# Substitutions in a minibinder against TsaE

The binder covers a mixed surface on tRNA threonylcarbamoyladenosine biosynthesis protein TsaE from Lentisphaerota bacterium. A phenylalanine-bearing loop runs into a short strand, and nearby lie an arginine-bearing loop and a helical stretch that mixes glutamates with nonpolar residues. The 68-residue minibinder lays two helices across this patch.

Target sequence: MDPLPERTVAVSSLQELWALAADLAGHFRRQGGIVALHGELGAGKTALVQGLAAALGVAQPVTSPTFALVLEYPLPDGRRLVHMDLYRLQELEALEAIGFEEYLESNDVIAIEWAERAAGLLPAATLHVDIRLSETAPGTRLISLRPCSG

Starting binder sequence: NIEEIKKLIRKAEKFLKLFYRNTRDLIKAYESAGEESKEDLEWQFRTLIKYLVKFVKKFFRKLRKILR

Predicted structure:
Amino acid sequence: MDPLPERTVAVSSLQELWALAADLAGHFRRQGGIVALHGELGAGKTALVQGLAAALGVAQPVTSPTFALVLEYPLPDGRRLVHMDLYRLQELEALEAIGFEEYLESNDVIAIEWAERAAGLLPAATLHVDIRLSETAPGTRLISLRPCSG
Amino acid sequence: NIEEIKKLIRKAEKFLKLFYRNTRDLIKAYESAGEESKEDLEWQFRTLIKYLVKFVKKFFRKLRKILR
């Protein structure tokens, strides 16, 4: 897998955020992969997943699976976009019951919000995306792409 | 053999606590939700049920292997 370069991007609109999401979609479309989203509540994690879903061809509205932890969206090519929200996860052993390892072994595109709750279980090839609000430019997010860091 | 069963039971307890807590809180959200939000919450409930079913099947499969 050719990793994306490590970089930080400033985005100041939903359109710019979705443009970044489309670049990510292009990367994951061929082989799938895992994007782990980190950031405070309201930083834009779900909005990034919505942009990724749109670029991958998901037709239905995408919402955060706050209670179910996981929602699956069929993709036009027969794979899935798997959207996880681990905010309510209390015990890592619960992930086994929802088939977390099986998802990680698939060719699906997997987007995980609050991924730090499962940090020890993520493969090295996981793309980590940190989203934080700019302290100096209101409405701007700073998005750091961290490809696998062995 | 008995230690494997104990480990399996501990995992089941953790899943069932998650399932109970998330289902309880989902029901509360559903009772206070506007009609537009209810469809999403129903989808999440069906997803929780799907995982409960998968858990039960996997649990008994593992138990049968231990007891052989």
């Amino acid at each position: 897998m050719d990793p994306l370069p490590e970089r930080t991007v400033a985005v100041s609109s939903l359109q710019e955020l979705w443009a970044l999401a489309a670049d990510l979609a292009g990367h994951f479309r061929r082989q799938g992969g895992i994007v782990a989203l980190h950031g405070e509540l309201g930083a834009g994690k779900t909005a990034l997943v919505q942009g990724l879903a749109a670029a991958l061809g998901v037709a239905q509205p995408v919402t955060s699976p706050t209670f179910a932890l996981v929602l699956e969206y069929p993709l036009p090519d027969g794979r899935r976009l798997v959207h996880m929200d681990l905010y309510r996860l209390q015990e890592l052993e619960a992930l086994e019951a929802i088939g977390f390892e099986e998802y990680l072994e698939s060719n699906d595109v997997i987007a995980i919000e609050w991924a730090e709750r499962a940090a020890g279980l993520l493969p090295a090839a996981t793309l980590h995306v940190d989203i934080r609000l700019s302290e100096t430019a209101p409405g701007t997010r700073l998005i750091s792409l961290r490809p696998c860091s062995g | 053999n008995i230690e494997e069963i104990k480990k399996l039971i501990r995992k089941a307890e953790k899943f069932l606590k998650l399932f109970y807590r998330n289902t309880r809180d989902l029901i509360k959200a559903y009772e206070s939700a506007g009609e537009e939000s209810k469809e999403d919450l129903e989808w999440q409930f069906r997803t929780l049920i799907k995982y409960l079913v998968k858990f039960v099947k996997k649990f008994f499969r593992k138990l049968r292997k231990i007891l052989r």

All structures and binding outcomes here come from computation, not from measurement. Substitutions are always in the binder, and each variant is built on, and compared with, the best design so far.

## A29G+T47S+F55E

Is the A29G+T47S+F55E variant a stronger binder than the starting design?

Prediction: No, much weaker. In the starting binder, A29 rests on target F67, T47 on target A68 and L71, and F55 on target A97. The variant has no reliable pose. Each substitution removes nonpolar surface, and E55 brings negative charge toward an acidic helix, so any could contribute.

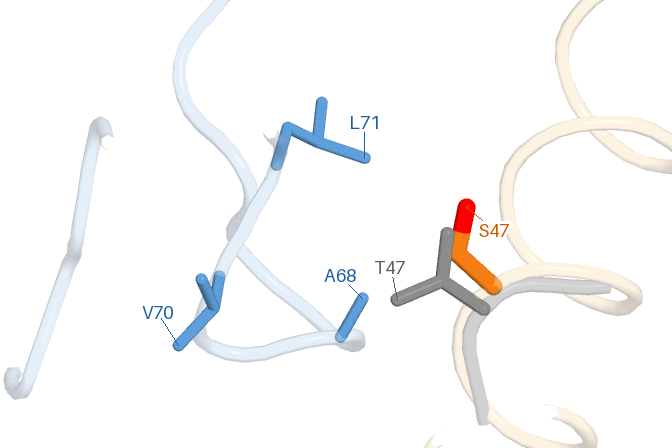
T47S beside target A68, V70 and L71, with the variant laid onto the earlier design's pose, the old side chain gray, the new one orange and target residues blue. Dashes in these pictures mark polar contacts in a single prediction; the description keeps to bonds found in a majority of the models.

## L26M+L41S

Does L26M+L41S render the binder less effective at binding the target?

Prediction: Yes, far less effective. Binder L26 and L41, one from each helix, both press against target F67. The variant cannot be placed with confidence. Small, polar serine is plausibly a poor partner for that ring, but its effect is not separated from methionine's.

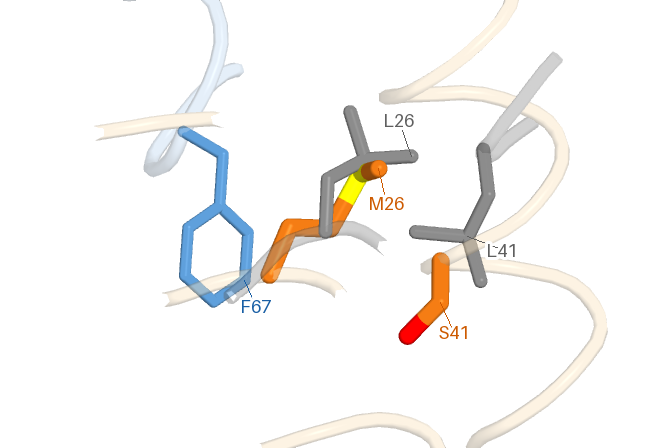
L26M+L41S near target F67.

## D25V

Does D25V favour binding or disfavour it?

Prediction: It strongly disfavours it. Binder D25 lies against target F67 and R88, forming a salt bridge with the arginine. Valine cannot pair with that charge, and no dependable complex emerges. This lone substitution suggests that the salt bridge matters, though valine's poor fit in helices may add to the loss.

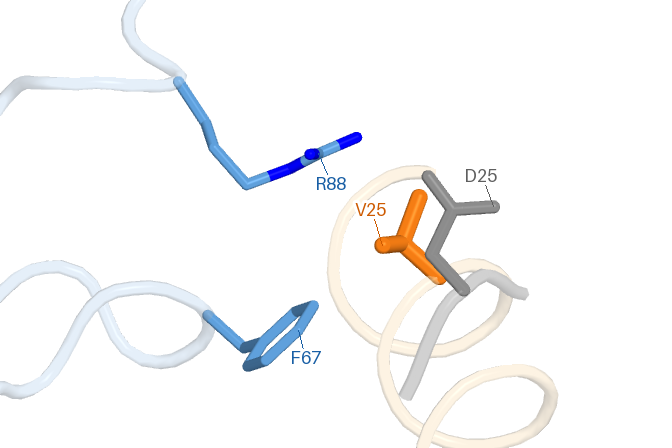
D25V near target F67 and R88.

## K14R+Y51H+K58Q

Should I prioritize K14R+Y51H+K58Q when choosing which binders to make?

Prediction: No particular reason; binding is about unchanged, and the starting design stays. Binder K14 forms salt bridges with target E91 and E93, whereas R14 only leans on E93. Binder H51 trades tyrosine's contacts with target V70, I98 and Y103 for a hydrogen bond to the target's A68 backbone. Binder Q58 gives up the salt bridge to target E102. New contacts from binder D40 and Q44 to the target's T63–S64 segment may offset these losses.

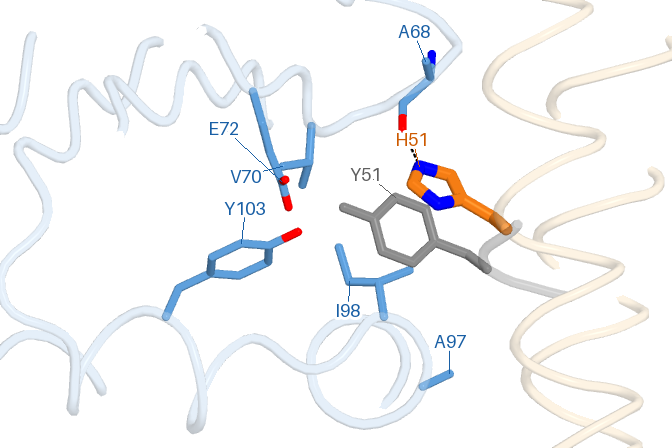
Y51H among target A68, V70, E72, A97, I98 and Y103.

## R21M+N22R+Q44E+Y51L

How does predicted affinity change with R21M+N22R+Q44E+Y51L?

Prediction: It falls, and the pose becomes uncertain. Binder R21 touches target Q90, N22 hydrogen-bonds to target R88 and the F67 backbone, Q44 binds the target's T66–A68 backbone, and Y51 covers target V70 and I98. Methionine removes a positive charge near target R88, but R22 probably puts one back. The responsible substitution cannot be singled out.

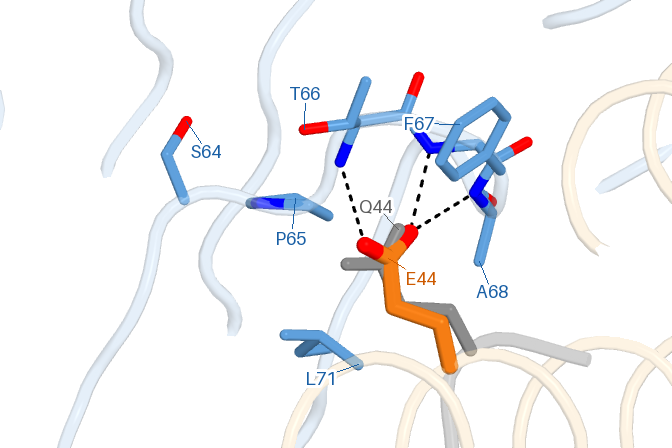
Q44E beside target S64–A68 and L71.

## K11R+K14R+L26F+V53I

Weaker or stronger: the binder with K11R+K14R+L26F+V53I?

Prediction: Weaker, with no trustworthy pose. Beforehand, binder K11 pairs with target E96, K14 pairs with target E91 and E93, and L26 meets target F67. Binder V53 has no lasting contact. Every substitution preserves charge or nonpolar character, and the contacts leave the decline unexplained.

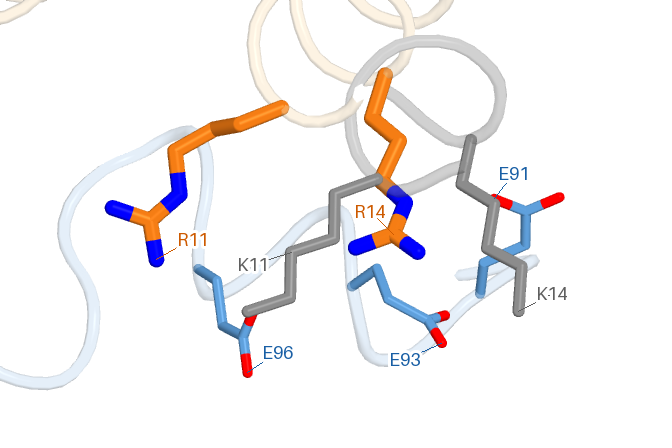
K11R+K14R near target E91, E93 and E96.

## K11F+Q44H+L48Y+Y51W

Is the K11F+Q44H+L48Y+Y51W variant a stronger binder than the best design so far?

Prediction: No, far weaker, and its placement is unresolved. Phenylalanine cannot keep binder K11's salt bridge to target E96. Binder Q44, L48 and Y51 run along one helix face, meeting target P65–A68, V70 and I98. Enlarging them together may crowd the interface and disturb the backbone hydrogen bonds that Q44 makes.

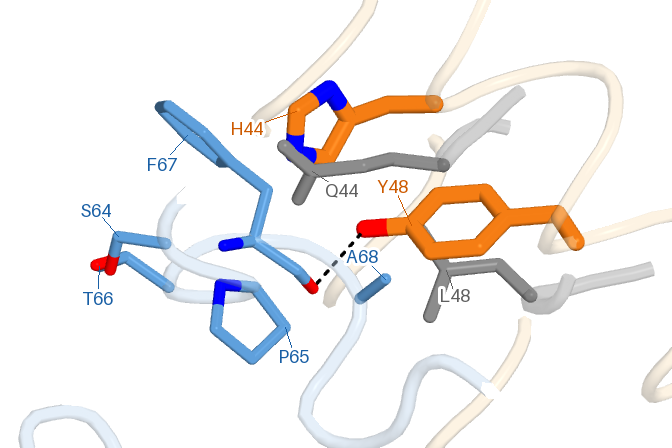
Q44H+L48Y beside target S64–A68.

## D40H

Does D40H render the binder less effective at binding the target?

Prediction: No, more effective, so D40H is carried forward. Binder D40 hydrogen-bonds to target T63, while H40 lies against target T63 and L71. Binder L48 also reaches target F67, although binder K50 loses its salt bridge to target E72 and binder Y51 leaves target V70. A mostly neutral ring probably settles against this loop more readily than a carboxylate.

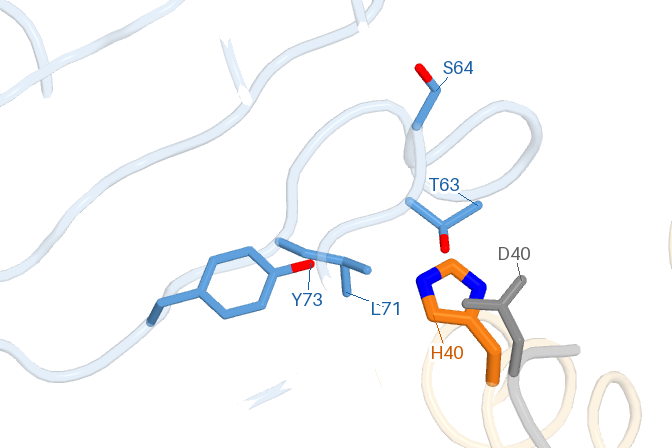
D40H near target T63, S64, L71 and Y73.

## Q44E

Does Q44E favour binding or disfavour it?

Prediction: Neither, it seems, and the D40H design stays. Like glutamine, binder E44 fits against target P65, F67 and A68 and hydrogen-bonds to the target's T66–A68 backbone. The two side chains have similar shapes, and both can accept bonds from backbone NH groups. Nearby, binder H40 exchanges its contact with target L71 for a bond to the target's S64 backbone.

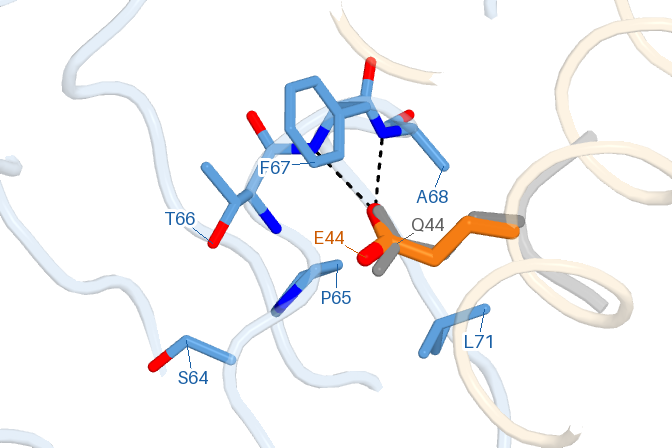
Q44E beside target S64–A68 and L71.

## S37T+H40N+L48K+Y51F

Should I prioritize S37T+H40N+L48K+Y51F when choosing which binders to make?

Prediction: No, deprioritize it; binding falls. Binder position 37 makes no steady contact either way. Binder N40 replaces histidine's packing with a hydrogen bond to target T63, and K48 keeps target A68 but loses F67. Binder F51 gives up the bond to target Y103 and gains V70. Reduced packing at positions 40 and 48 is a plausible cause, though neither is isolated.

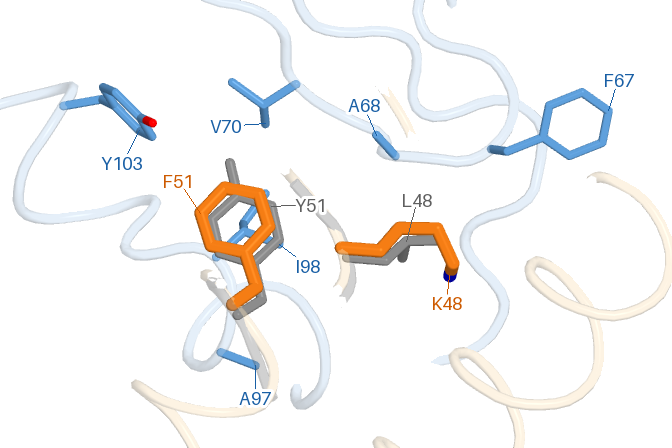
L48K+Y51F among target F67, A68, V70, A97, I98 and Y103.

## L18W

What happens to predicted affinity with L18W?

Prediction: It falls. Binder W18 touches target L69 and A94, just as leucine does. However, binder K14 loses its salt bridge to target E91, and binder N22 loses its bond to the target's F67 backbone. In this setting, the larger ring seems to disturb its neighbours without gaining partners.

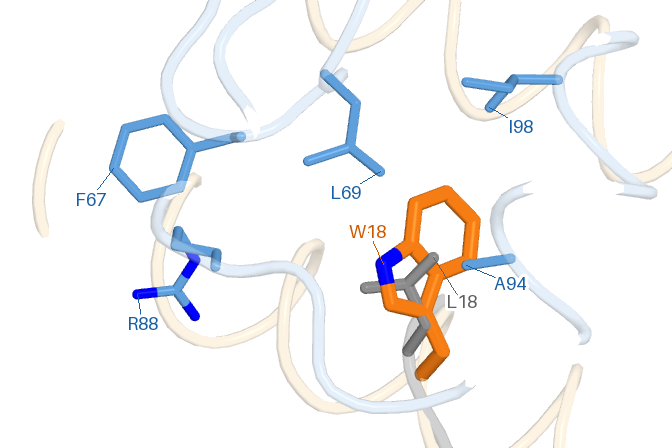
L18W among target F67, L69, R88, A94 and I98.

## Q44E+Y51F+K54R

Weaker or stronger: the binder with Q44E+Y51F+K54R?

Prediction: Stronger, and all three substitutions are kept. Binder E44 preserves the bonds to the target loop. Binder F51 drops the bond to target Y103 but covers V70 as well as I98. Where binder K54 only grazes target A97, R54 hydrogen-bonds to its backbone and forms a salt bridge with target E102. Q44E alone makes little difference, so the gain probably involves the other two, with arginine's reach an attractive but unproven explanation.

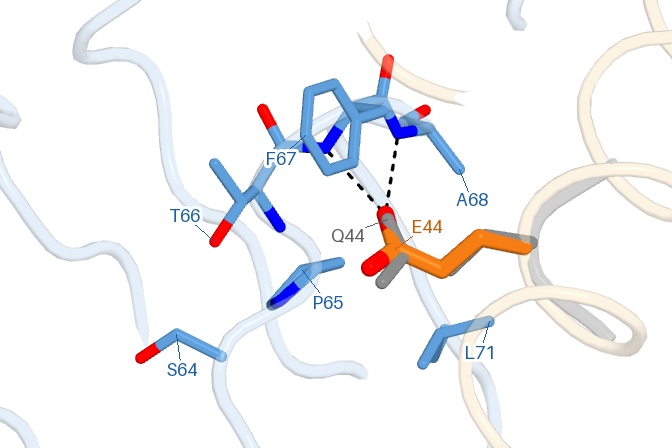
Q44E beside target S64–A68 and L71.

## K14R

Is the K14R variant a stronger binder than the best design so far?

Prediction: No, weaker. Binder R14 keeps lysine's packing and salt bridges with target E91 and E93, so the local contacts do not account for the result. Farther away, binder L48 loses target F67, and binder R21 approaches the like charge of target R88 while bonding to its backbone. These shifts may contribute.

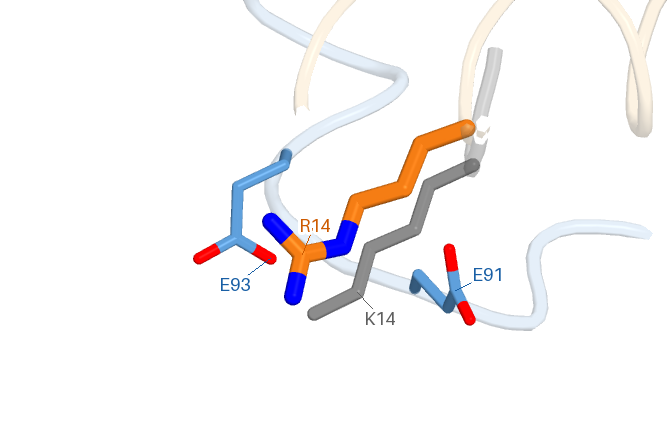
K14R near target E91 and E93.

## K14R+L26Y+K58L

Does K14R+L26Y+K58L render the binder less effective at binding the target?

Prediction: Yes, much less effective, with no credible pose. Before the change, binder K14 pairs with target E91 and E93, L26 meets target F67, and K58 skims target E96 and E102. K14R is already unfavourable alone in this design, and L58 removes a positive charge near those glutamates. The part played by Y26 is unknown.

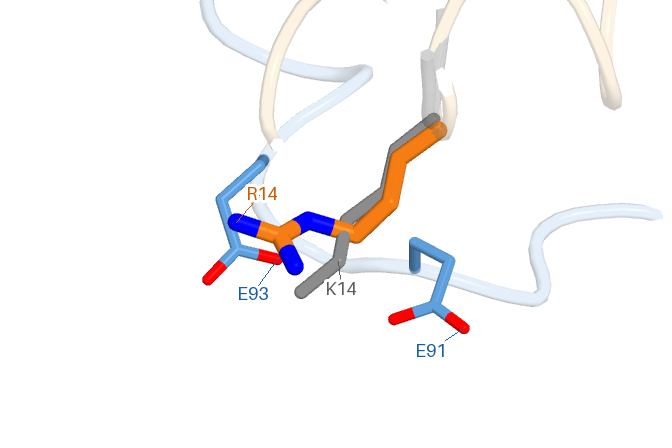
K14R near target E91 and E93.

## K14R+F15Y+L18W+F51H

Does K14R+F15Y+L18W+F51H favour binding or disfavour it?

Prediction: It favours it, and this becomes the best design so far. Binder Y15 extends phenylalanine's contact with target A97 to E93 and A94. Binder W18 keeps target L69 and A94, adds E91, and hydrogen-bonds to the target's R88 backbone, which leucine's side chain cannot do. Binder R14 retains a salt bridge only to target E93, and H51 trades target V70 for A97 while keeping I98. K14R and L18W each lower predicted affinity alone in earlier designs, so their effects appear to depend on the surrounding residues.

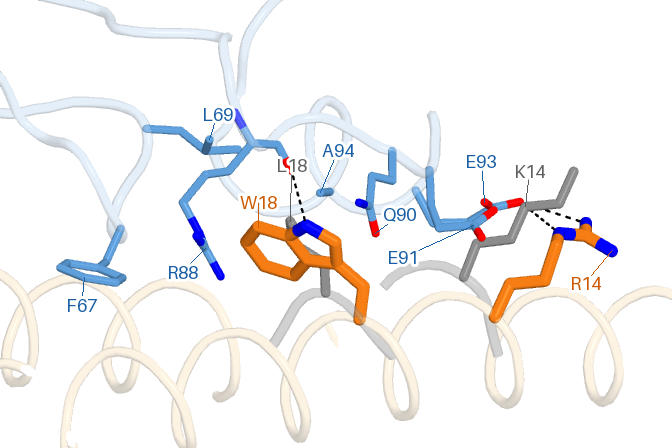
K14R+L18W among target F67, L69, R88, Q90, E91, E93 and A94.

## K11Y+L26I+A29E+F55R

Should I prioritize K11Y+L26I+A29E+F55R when choosing which binders to make?

Prediction: No, deprioritize it; binding falls sharply and no convincing pose remains. Tyrosine cannot reproduce binder K11's salt bridge to target E96. Binder L26 and A29 border target F67, and F55 covers target A97. Putting charges at 29 and 55 may spoil these nonpolar contacts, though the individual effects are unknown.

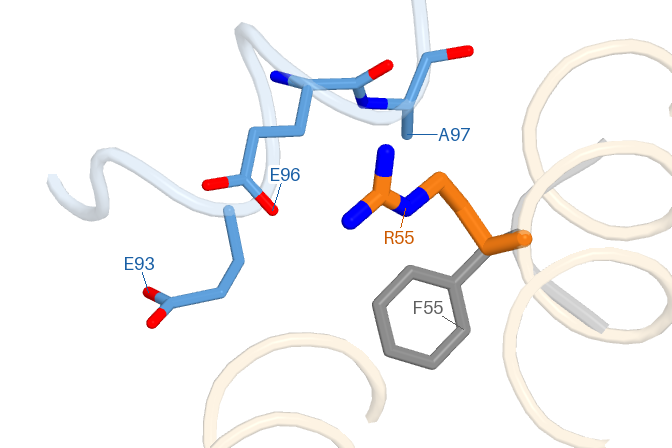
F55R near target E93, E96 and A97, with the variant laid onto the earlier design's pose.

## L26Y+L48M

How does predicted affinity respond to L26Y+L48M?

Prediction: It rises, and both substitutions are retained. Binder Y26 still meets target F67, and M48 still meets target F67 and A68. Elsewhere, binder W18 gains target Q90 and binder F55 gains target E93, while binder N22 stops packing against target F67. An aromatic ring and a flexible methionine may fit around the loop better, but unchanged partners leave this uncertain.

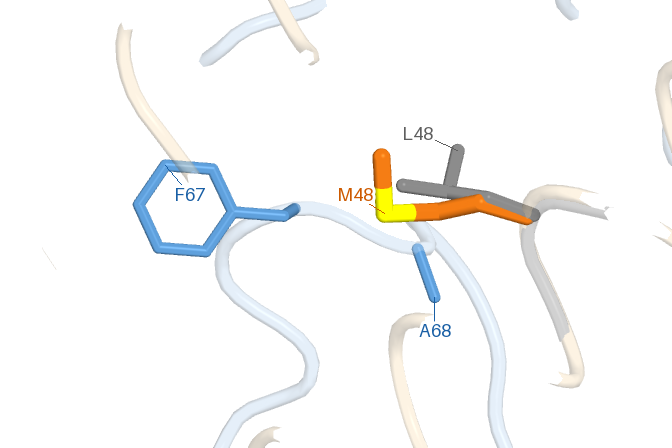
L48M near target F67 and A68.

## H51L

Weaker or stronger: the binder with H51L?

Prediction: Weaker, so histidine stays. Binder H51 spans target A97 and I98, whereas L51 touches only I98, and binder F55 loses target E93. Tyrosine, phenylalanine and histidine all occupy position 51 in successive best designs, suggesting that a flat ring suits it better than a branched chain.

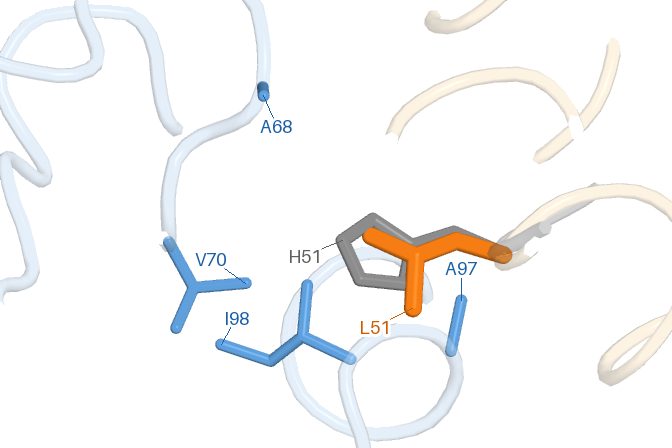
H51L among target A68, V70, A97 and I98.

## The resulting design

The best design overall is the L26Y+L48M variant. Relative to the start it carries K14R+F15Y+L18W+L26Y+D40H+Q44E+L48M+Y51H+K54R, and it is predicted to bind far better, with a confidently modelled interface.

Final binder sequence: NIEEIKKLIRKAERYLKWFYRNTRDYIKAYESAGEESKEHLEWEFRTMIKHLVRFVKKFFRKLRKILR

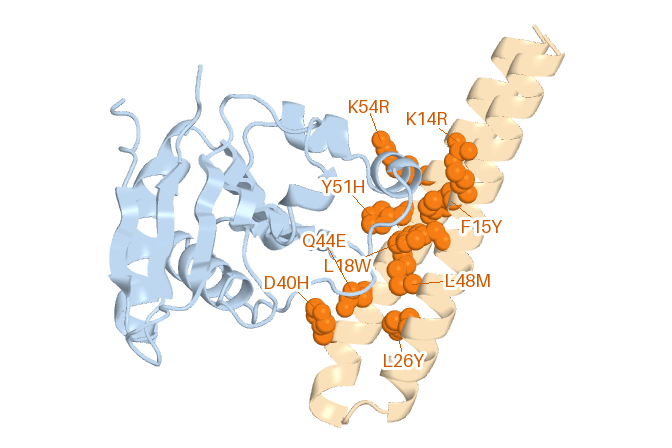
The whole final complex, with the target pale blue, the binder pale orange and side chains that differ from the start as orange spheres.

## What this target wants from a binder

The predictions favour enclosing target F67 with tyrosine at binder position 26, alanine at 29, leucine at 41 and methionine at 48. They favour aspartate at binder position 25, opposite target R88, and histidine at 40, against target T63. Glutamine or glutamate at binder position 44 can bond to the loop's backbone, while binder W43 and T47 cover the adjoining strand.

Around the target's helical stretch, the predictions favour rings at binder positions 15, 18, 51 and 55, with positive side chains at 11, 14, 54 and 62 near the glutamates. Much of this support comes from grouped substitutions, and R14 and W18 succeed only in combination with other changes.

The clearest substitutions to avoid are D25V and H51L. Variants that put small polar or charged residues beside target F67, or replace binder F55 with a charged residue, also have lower predicted affinity, though other substitutions accompany each of these.